# Minibinder variants against a Dyadobacter collagen triple helix repeat-containing protein

Target sequence: MLKKLMVVAWLGLIGLSLGCDGEKGDVGPAGPAGPAGAVGPKGDSGVAGQDGIGARELVTGQVNSTNGGYTMGKNNLTPADTVALASSVVIVFIKSQNLWWALPGKVDFSDSTSTTFNFITLLRRNQFFIDIRPVSWTDGGDKAPERVFQSIRAVIIPSEKFRRNAEVDWNNYEEVVSTLGLTDKDIIKADL

Starting binder sequence: QSSLPEIKRKMNKGFEKFNRKVASGEISPAKLAAAKKRGGYLIEIEDEDGEPVAVWIHFFKPQ

Modelled complex:
């Protein structure tokens, strides 16, 4: 498939030379933003259509880390779910020590062990994935230690709802759930 | 459907592209600081079929 080299280079020379490689990396292109003030999706001004999709949680049960982190997600999204995700904020929580720890952040696994995580999200046609990545850890070694996550929950919040609820402590899982009115019917089990 | 290794490769491709743009100065220190304040930066890549893939790099709150 001769898809990438000739066409992308040609279009890049004519249509997308504005930001060089055509990345809108200096200003918020479409996509879910992290915390408040992060890059918002393109649909912020058109929020009325987003009210048709409520907040949801993508969840795991207890899992063991892989190389100190974890990847979770969902294949086979409907077109409606894909559109909703593109205009949603994603907030991730790990359960450890029977507490919910917001990411990015430090997660304690005992009184003396912790790992600091960030995460990356990927959205493509019909797929959404989250990669939780260790950044630093109490052992300080070259390899991130393996951890047990009691649960992982990614809260997917329409940008309009996120904006309308700016007073919420988005690092407090219980407050987020209560404010959004999330129940078991809003849970999506991860494919992984 | 993509396998887990394939998904991670795409995420890594996005992350490496971001790092190269920071290292080259294509993402200026000012733009990087602004991204850290807002908590994220969007990188677009193409998959093997030429379809766009959005990869979000999430940061800690600004220093």
């Amino acid at each position: 498939m001769l898809k990438k080299l000739m066409v992308v280079a040609w279009l890049g020379l004519i249509g997308l030379s504005l930001g060089c490689d055509g990345e809108k990396g200096d200003v918020g292109p479409a996509g879910p933003a992290g915390p408040a003030g992060a890059v918002g999706p393109k649909g912020d001004s058109g929020v009325a259509g987003q009210d048709g999709i409520g907040a949801r949680e993508l969840v795991t049960g207890q899992v063991n880390s892989t190389n100190g982190g974890y990847t979770m997600g969902k294949n086979n999204l409907t077109p409606a779910d894909t559109v909703a995700l593109a205009s949603s904020v994603v907030i991730v929580f790990i359960k450890s020590q029977n507490l919910w720890w917001a990411l990015p952040g430090k997660v304690d696994f005992s009184d003396s062990t912790s790992t600091t995580f960030n995460f990356i999200t990927l959205l493509r046609r019909n797929q959404f994935f989250i990669d939780i990545r260790p950044v630093s850890w109490t052992d300080g070694g070259d390899k991130a230690p393996e951890r047990v996550f009691q649960s992982i929950r990614a809260v997917i919040i329409p940008s309009e709802k996120f904006r309308r609820n700016a007073e919420v402590d988005w690092n407090n899982y219980e407050e987020v759930v209560s404010t959004l009115g999330l129940t078991d019917k809003d849970i999506i089990k991860a494919d992984l | 459907q993509s396998s887990l290794p394939e998904i991670k490769r795409k995420m890594n491709k996005g992350f490496e592209k971001f790092n190269r743009k920071v290292a080259s100065g294509e993402i200026s220190p000012a733009k990087l600081a602004a991204a850290k304040k807002r908590g994220g930066y969007l990188i677009e890549i193409e998959d093997e079929d030429g379809e766009p893939v959005a990869v979000w790099i999430h940061f800690f709150k600004p220093q």

Nothing was measured; all structures and outcomes here were computed predictions.

## The first helix and the neighboring strands

Trial 1 made F15E in the binder's first helix, where Phe15 only grazed target Arg133. Predicted affinity increased greatly, and this variant became the parent. Glu15 formed a salt bridge with Arg133 and rested against target Ile120. An acid probably suited this positively charged spot better than an aromatic ring.

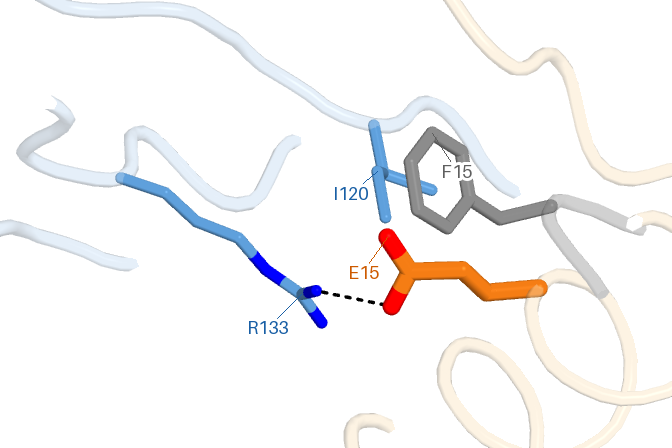
F15E beside target Ile120 and Arg133, with the old side chain gray, the new one orange and target residues blue. Each close-up shows one of several predicted models, with close polar atoms joined by dashes; the text counts only contacts that most of the models share.

Trial 2 combined Q1D/I7Y. Binder Gln1 had touched target Asn75, and Ile7 had lain against target Phe129. The pair came out far behind the parent in the prediction. Asp1 held no lasting contact, while Tyr7 reached target Thr71, Phe129 and Leu192 in a shifted pose. The larger ring may have displaced the helix, though neither mutation was tested alone.

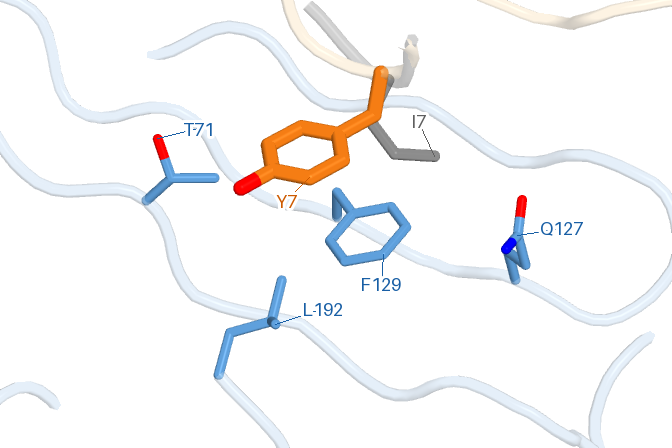
I7Y with target Thr71, Gln127, Phe129 and Leu192.

Trial 3 was M11W/W56Q. Binder Met11 had nestled among target Ile120, Leu122, Phe129, Ile130 and Asp131. Trp56, on the binder's second strand, had touched target Thr121 and Leu123 and shared a backbone hydrogen bond with Thr121. The variant was a much poorer predicted binder. It could not be placed reliably on the target, so crowding at position 11 and lost packing at 56 remained only possible explanations.

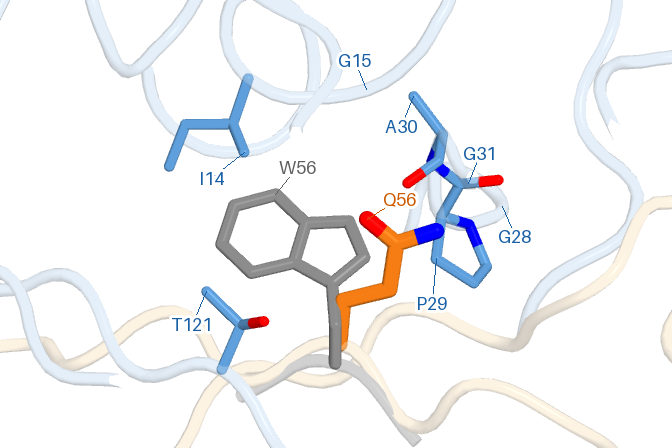
W56Q laid onto the parent's pose, with target residues including Pro29, Ala30 and Thr121.

Trial 4, I7V, trimmed one carbon from the binder side chain facing target Phe129. This was predicted to weaken binding sharply. Val7 still met Phe129, but the pose moved, binder Ser2 lost its hydrogen bond to target Gln127, and binder Met11 left target Ile130. Isoleucine's size may have seated the helix better than either valine or tyrosine.

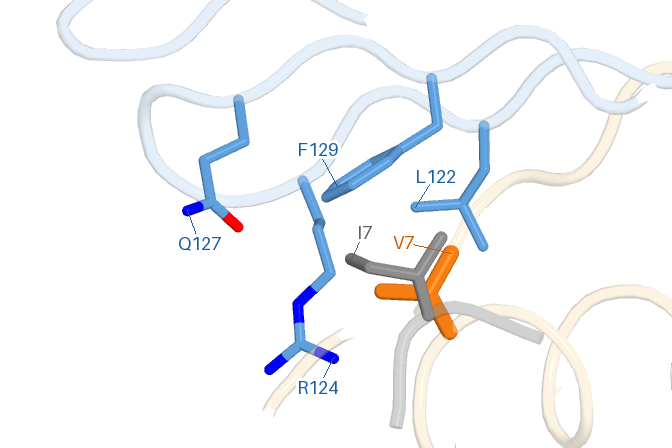
I7V with target Leu122, Arg124, Gln127 and Phe129.

## The strands, second helix and C-terminal loop

In trial 5, D47R reversed a charge on the binder's first strand, where Asp47 had formed a salt bridge with target Arg124. Predicted affinity decreased steeply. Arg47 found no stable partner, and the pose shifted. Repulsion from Arg124 was a likely cause, and new bridges to it from binder Glu6 and Glu48 did not compensate.

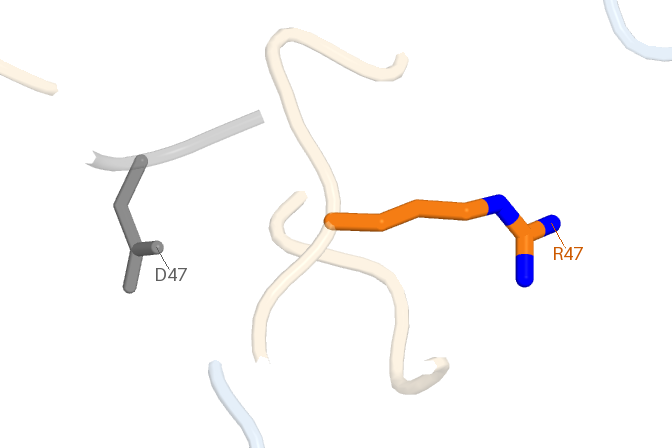
D47R with the parent laid onto the new pose and no target residue near enough to draw.

Trial 6 introduced A34K/Y41W. Binder Ala34, in the second helix, had no regular contact, and Tyr41, in the first strand, brushed target Glu23 and Asp26. Predicted binding was essentially unchanged, so the parent stayed. Lys34 skimmed target Asp21 and Trp41 lay on target Gly28 and Pro29, apparently to little net effect.

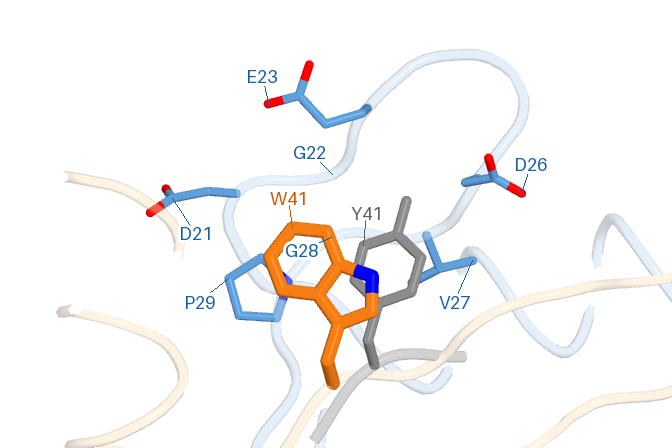
Y41W with target residues including Glu23, Asp26, Gly28 and Pro29.

Trial 7 placed K61M in the binder's C-terminal loop, where Lys61 had no persistent target contact. The variant came out far behind in the prediction. Met61 also lacked a partner, and the contacts did not explain the loss.

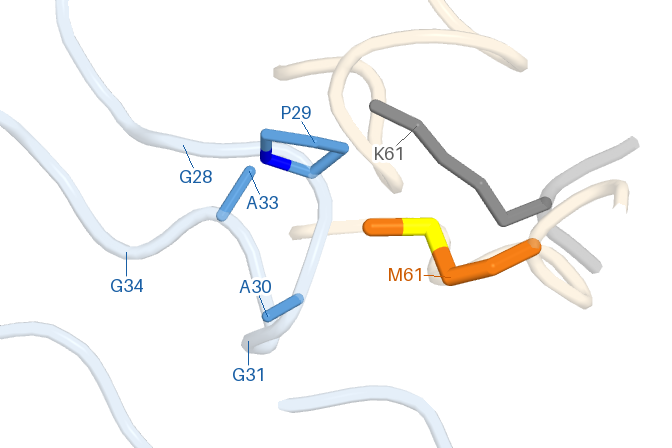
K61M with target Gly28 through Gly31, Ala33 and Gly34.

Trial 8, G40Q, added a side chain to the binder's first strand, where Gly40 had not engaged the target. It gave a better predicted binder and was carried forward with F15E. In a shifted pose, Gln40 hydrogen-bonded to the backbone of target Ser88 and Val90 and leaned on Val89. Its amide, able to both donate and accept hydrogen bonds, probably supplied an extra anchor on this target strand.

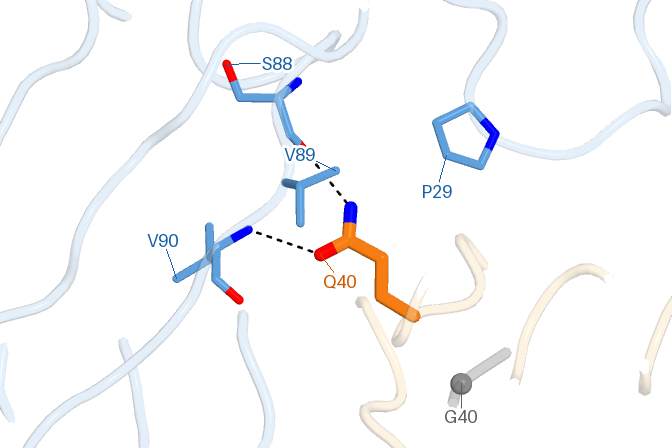
G40Q with target Pro29, Ser88, Val89 and Val90.

Trial 9, Q40Y/V55Q, replaced that glutamine along with binder Val55, which had rested on target Leu122. Predicted affinity decreased. Tyr40 kept the contact with target Val89 but lacked the backbone hydrogen bonds, and Gln55 met target Ile120 as the pose moved. Either the lost bonds or a polar group on a hydrophobic patch could have been responsible.

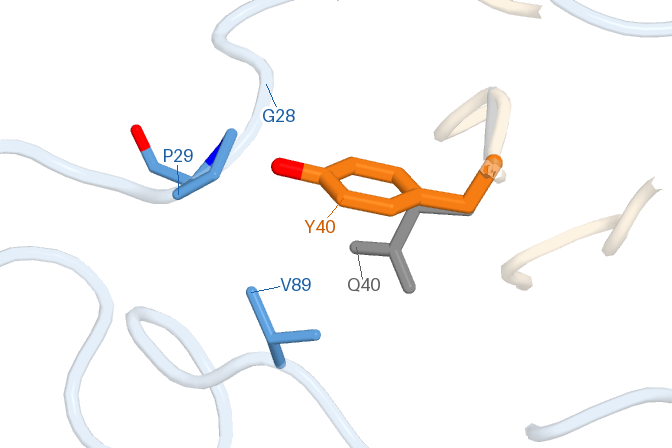
Q40Y with target Gly28, Pro29 and Val89, the parent laid onto the new pose.

Trial 10 made R38K in the binder's second helix, where Arg38 had lightly touched target Phe162. The prediction put it about level with the parent, which was retained. The pose shifted and Lys38 just reached target Lys24, suggesting that both basic residues were peripheral.

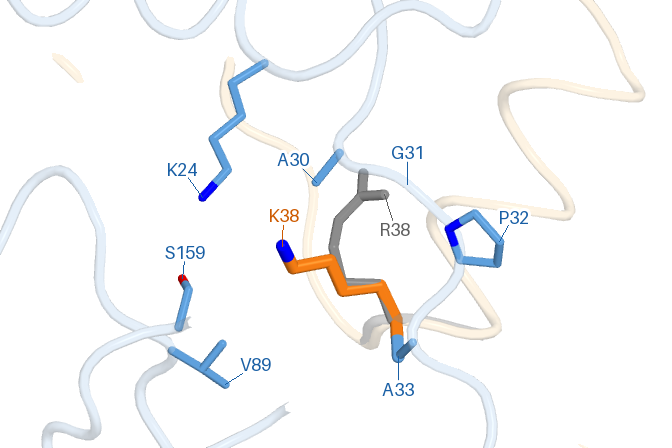
R38K with target residues including Lys24, Pro32 and Val89, the parent laid onto the new pose.

## The middle of the first helix

Trial 11 paired K10L/M11L. Binder Lys10 had lain against the like-charged target Arg124, and Met11 had spanned the target strands carrying Ile120 and Phe129. Together the mutations were predicted to weaken binding. Leu10 touched target Leu122 and Arg124 in a shifted pose, while Leu11 no longer reached target Phe129 or Ile130. The shorter, branched leucine may have fitted position 11 less well, though its effect was not isolated.

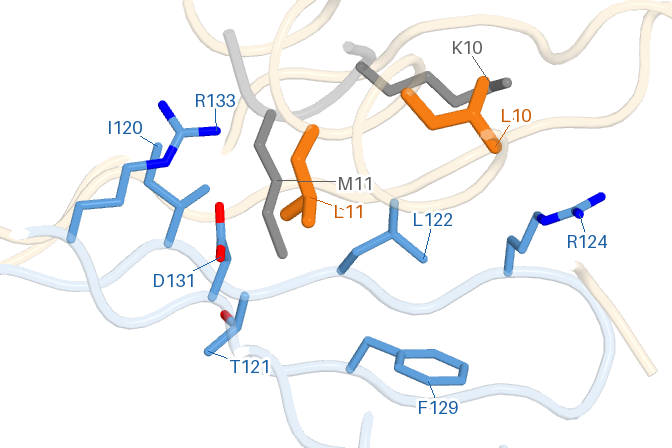
K10L/M11L with target residues including Ile120, Leu122, Arg124 and Phe129.

Trial 12, M11H, changed only the methionine on that largely hydrophobic patch. The result was a far poorer predicted binder. His11 kept most of the packing and hydrogen-bonded to the backbone of target Ile120 and Phe129, but the pose moved and the binder's N-terminus lost contacts with target Gln127. A flexible, nonpolar chain probably suited the site better than a rigid, polar ring.

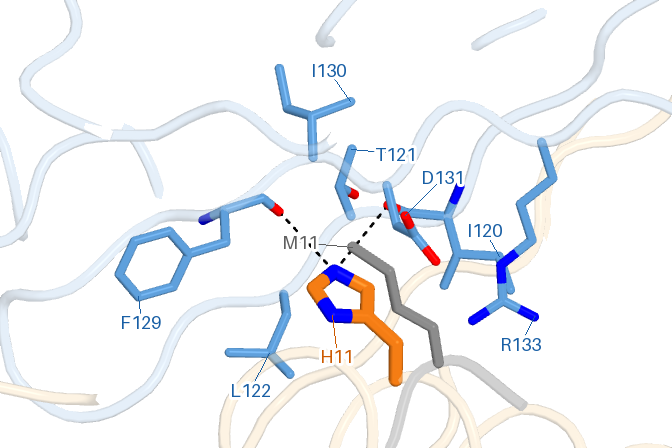
M11H with target residues including Ile120, Leu122, Phe129 and Ile130.

## Positions beyond the first helix

Trial 13 tested L42K/K61L. In the parent, neither Leu42 on the first strand nor Lys61 held a consistent target contact. The variant came out ahead in the prediction and became the parent. With the pose shifted, Lys42 remained free, while Leu61 settled against target Ile91, Phe162 and Trp170 and made a backbone hydrogen bond to Asn171. This hydrophobic packing plausibly helped, but the mutations were not separated, and methionine at 61 had not reached the patch in an earlier parent.

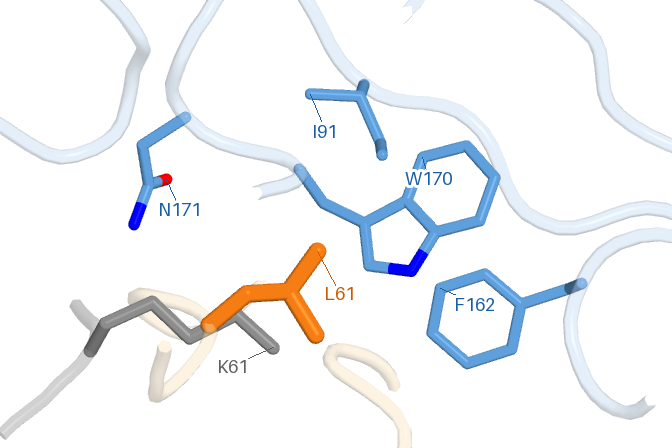
K61L with target Ile91, Phe162, Trp170 and Asn171, the parent laid onto the new pose.

Trial 14 made K37Q in the binder's second helix, where Lys37 had no settled partner. Predicted affinity hardly changed, and the mutation was not kept. The pose shifted, but Gln37 only grazed target Phe162, probably too lightly to matter.

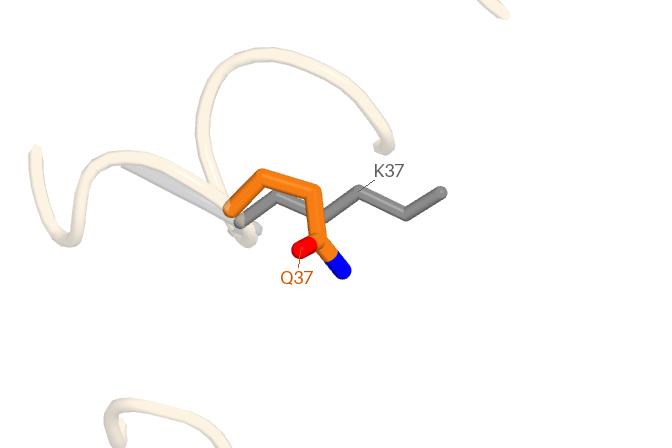
K37Q with the parent laid onto the new pose and no target residue within drawing range.

Trial 15, V55R, put a charge where binder Val55 had touched target Leu122. Binding was predicted to weaken greatly. The binder adopted a different pose, with Arg55 hydrogen-bonding to the backbone of target Ala86 and pairing its own backbone with target Leu123. Like glutamine, arginine may have been too long and polar for valine's place.

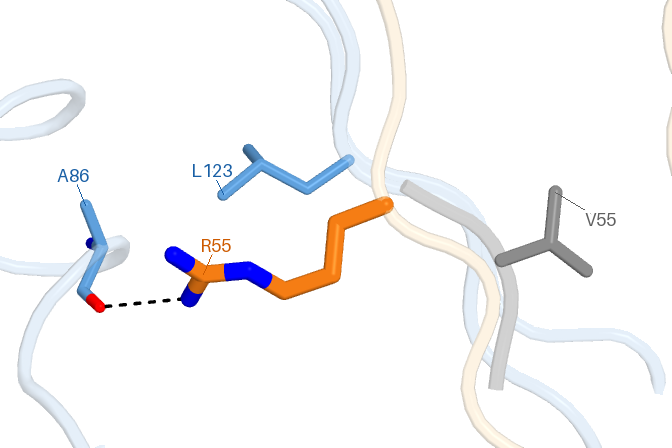
V55R with target Ala86 and Leu123, the parent laid onto the new pose.

## The whole interface

The best design overall was that of trial 13, carrying F15E/G40Q/L42K/K61L. It was a far better predicted binder than the start.

Final binder sequence: QSSLPEIKRKMNKGEEKFNRKVASGEISPAKLAAAKKRGQYKIEIEDEDGEPVAVWIHFFLPQ

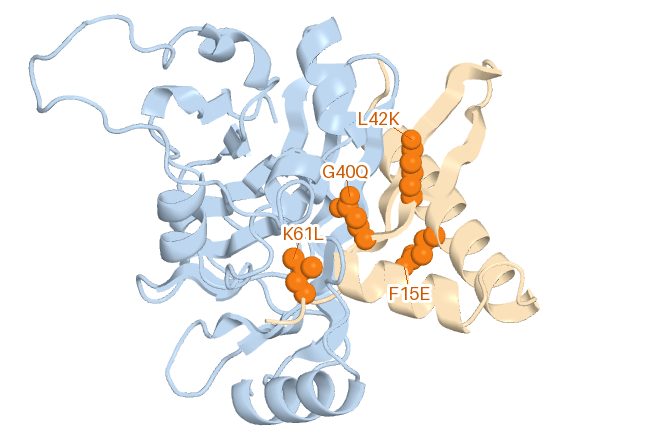
The final complex, with the target pale blue, the binder pale orange and side chains that differ from the start as orange spheres.

The predictions favored a binder that covered target Ile120, Leu122 and Phe129 with closely fitting nonpolar side chains: isoleucine at 7, methionine at 11 and valine at 55. Alongside, binder Ala54 and Trp56 paired backbones with target Leu123 and Thr121. Acids at binder positions 15 and 47 suited target Arg133 and Arg124, and glutamine at 40 suited the backbone of target Ser88 and Val90. Leucine at 61, tested only together with Lys42, reached the hydrophobic patch around target Trp170.

The predictions disfavored resizing binder Ile7, replacing Met11, putting long polar residues at 55 and reversing the charge at 47. Mutations in the second helix made little difference, and added hydrogen bonds or salt bridges did not by themselves ensure higher predicted affinity.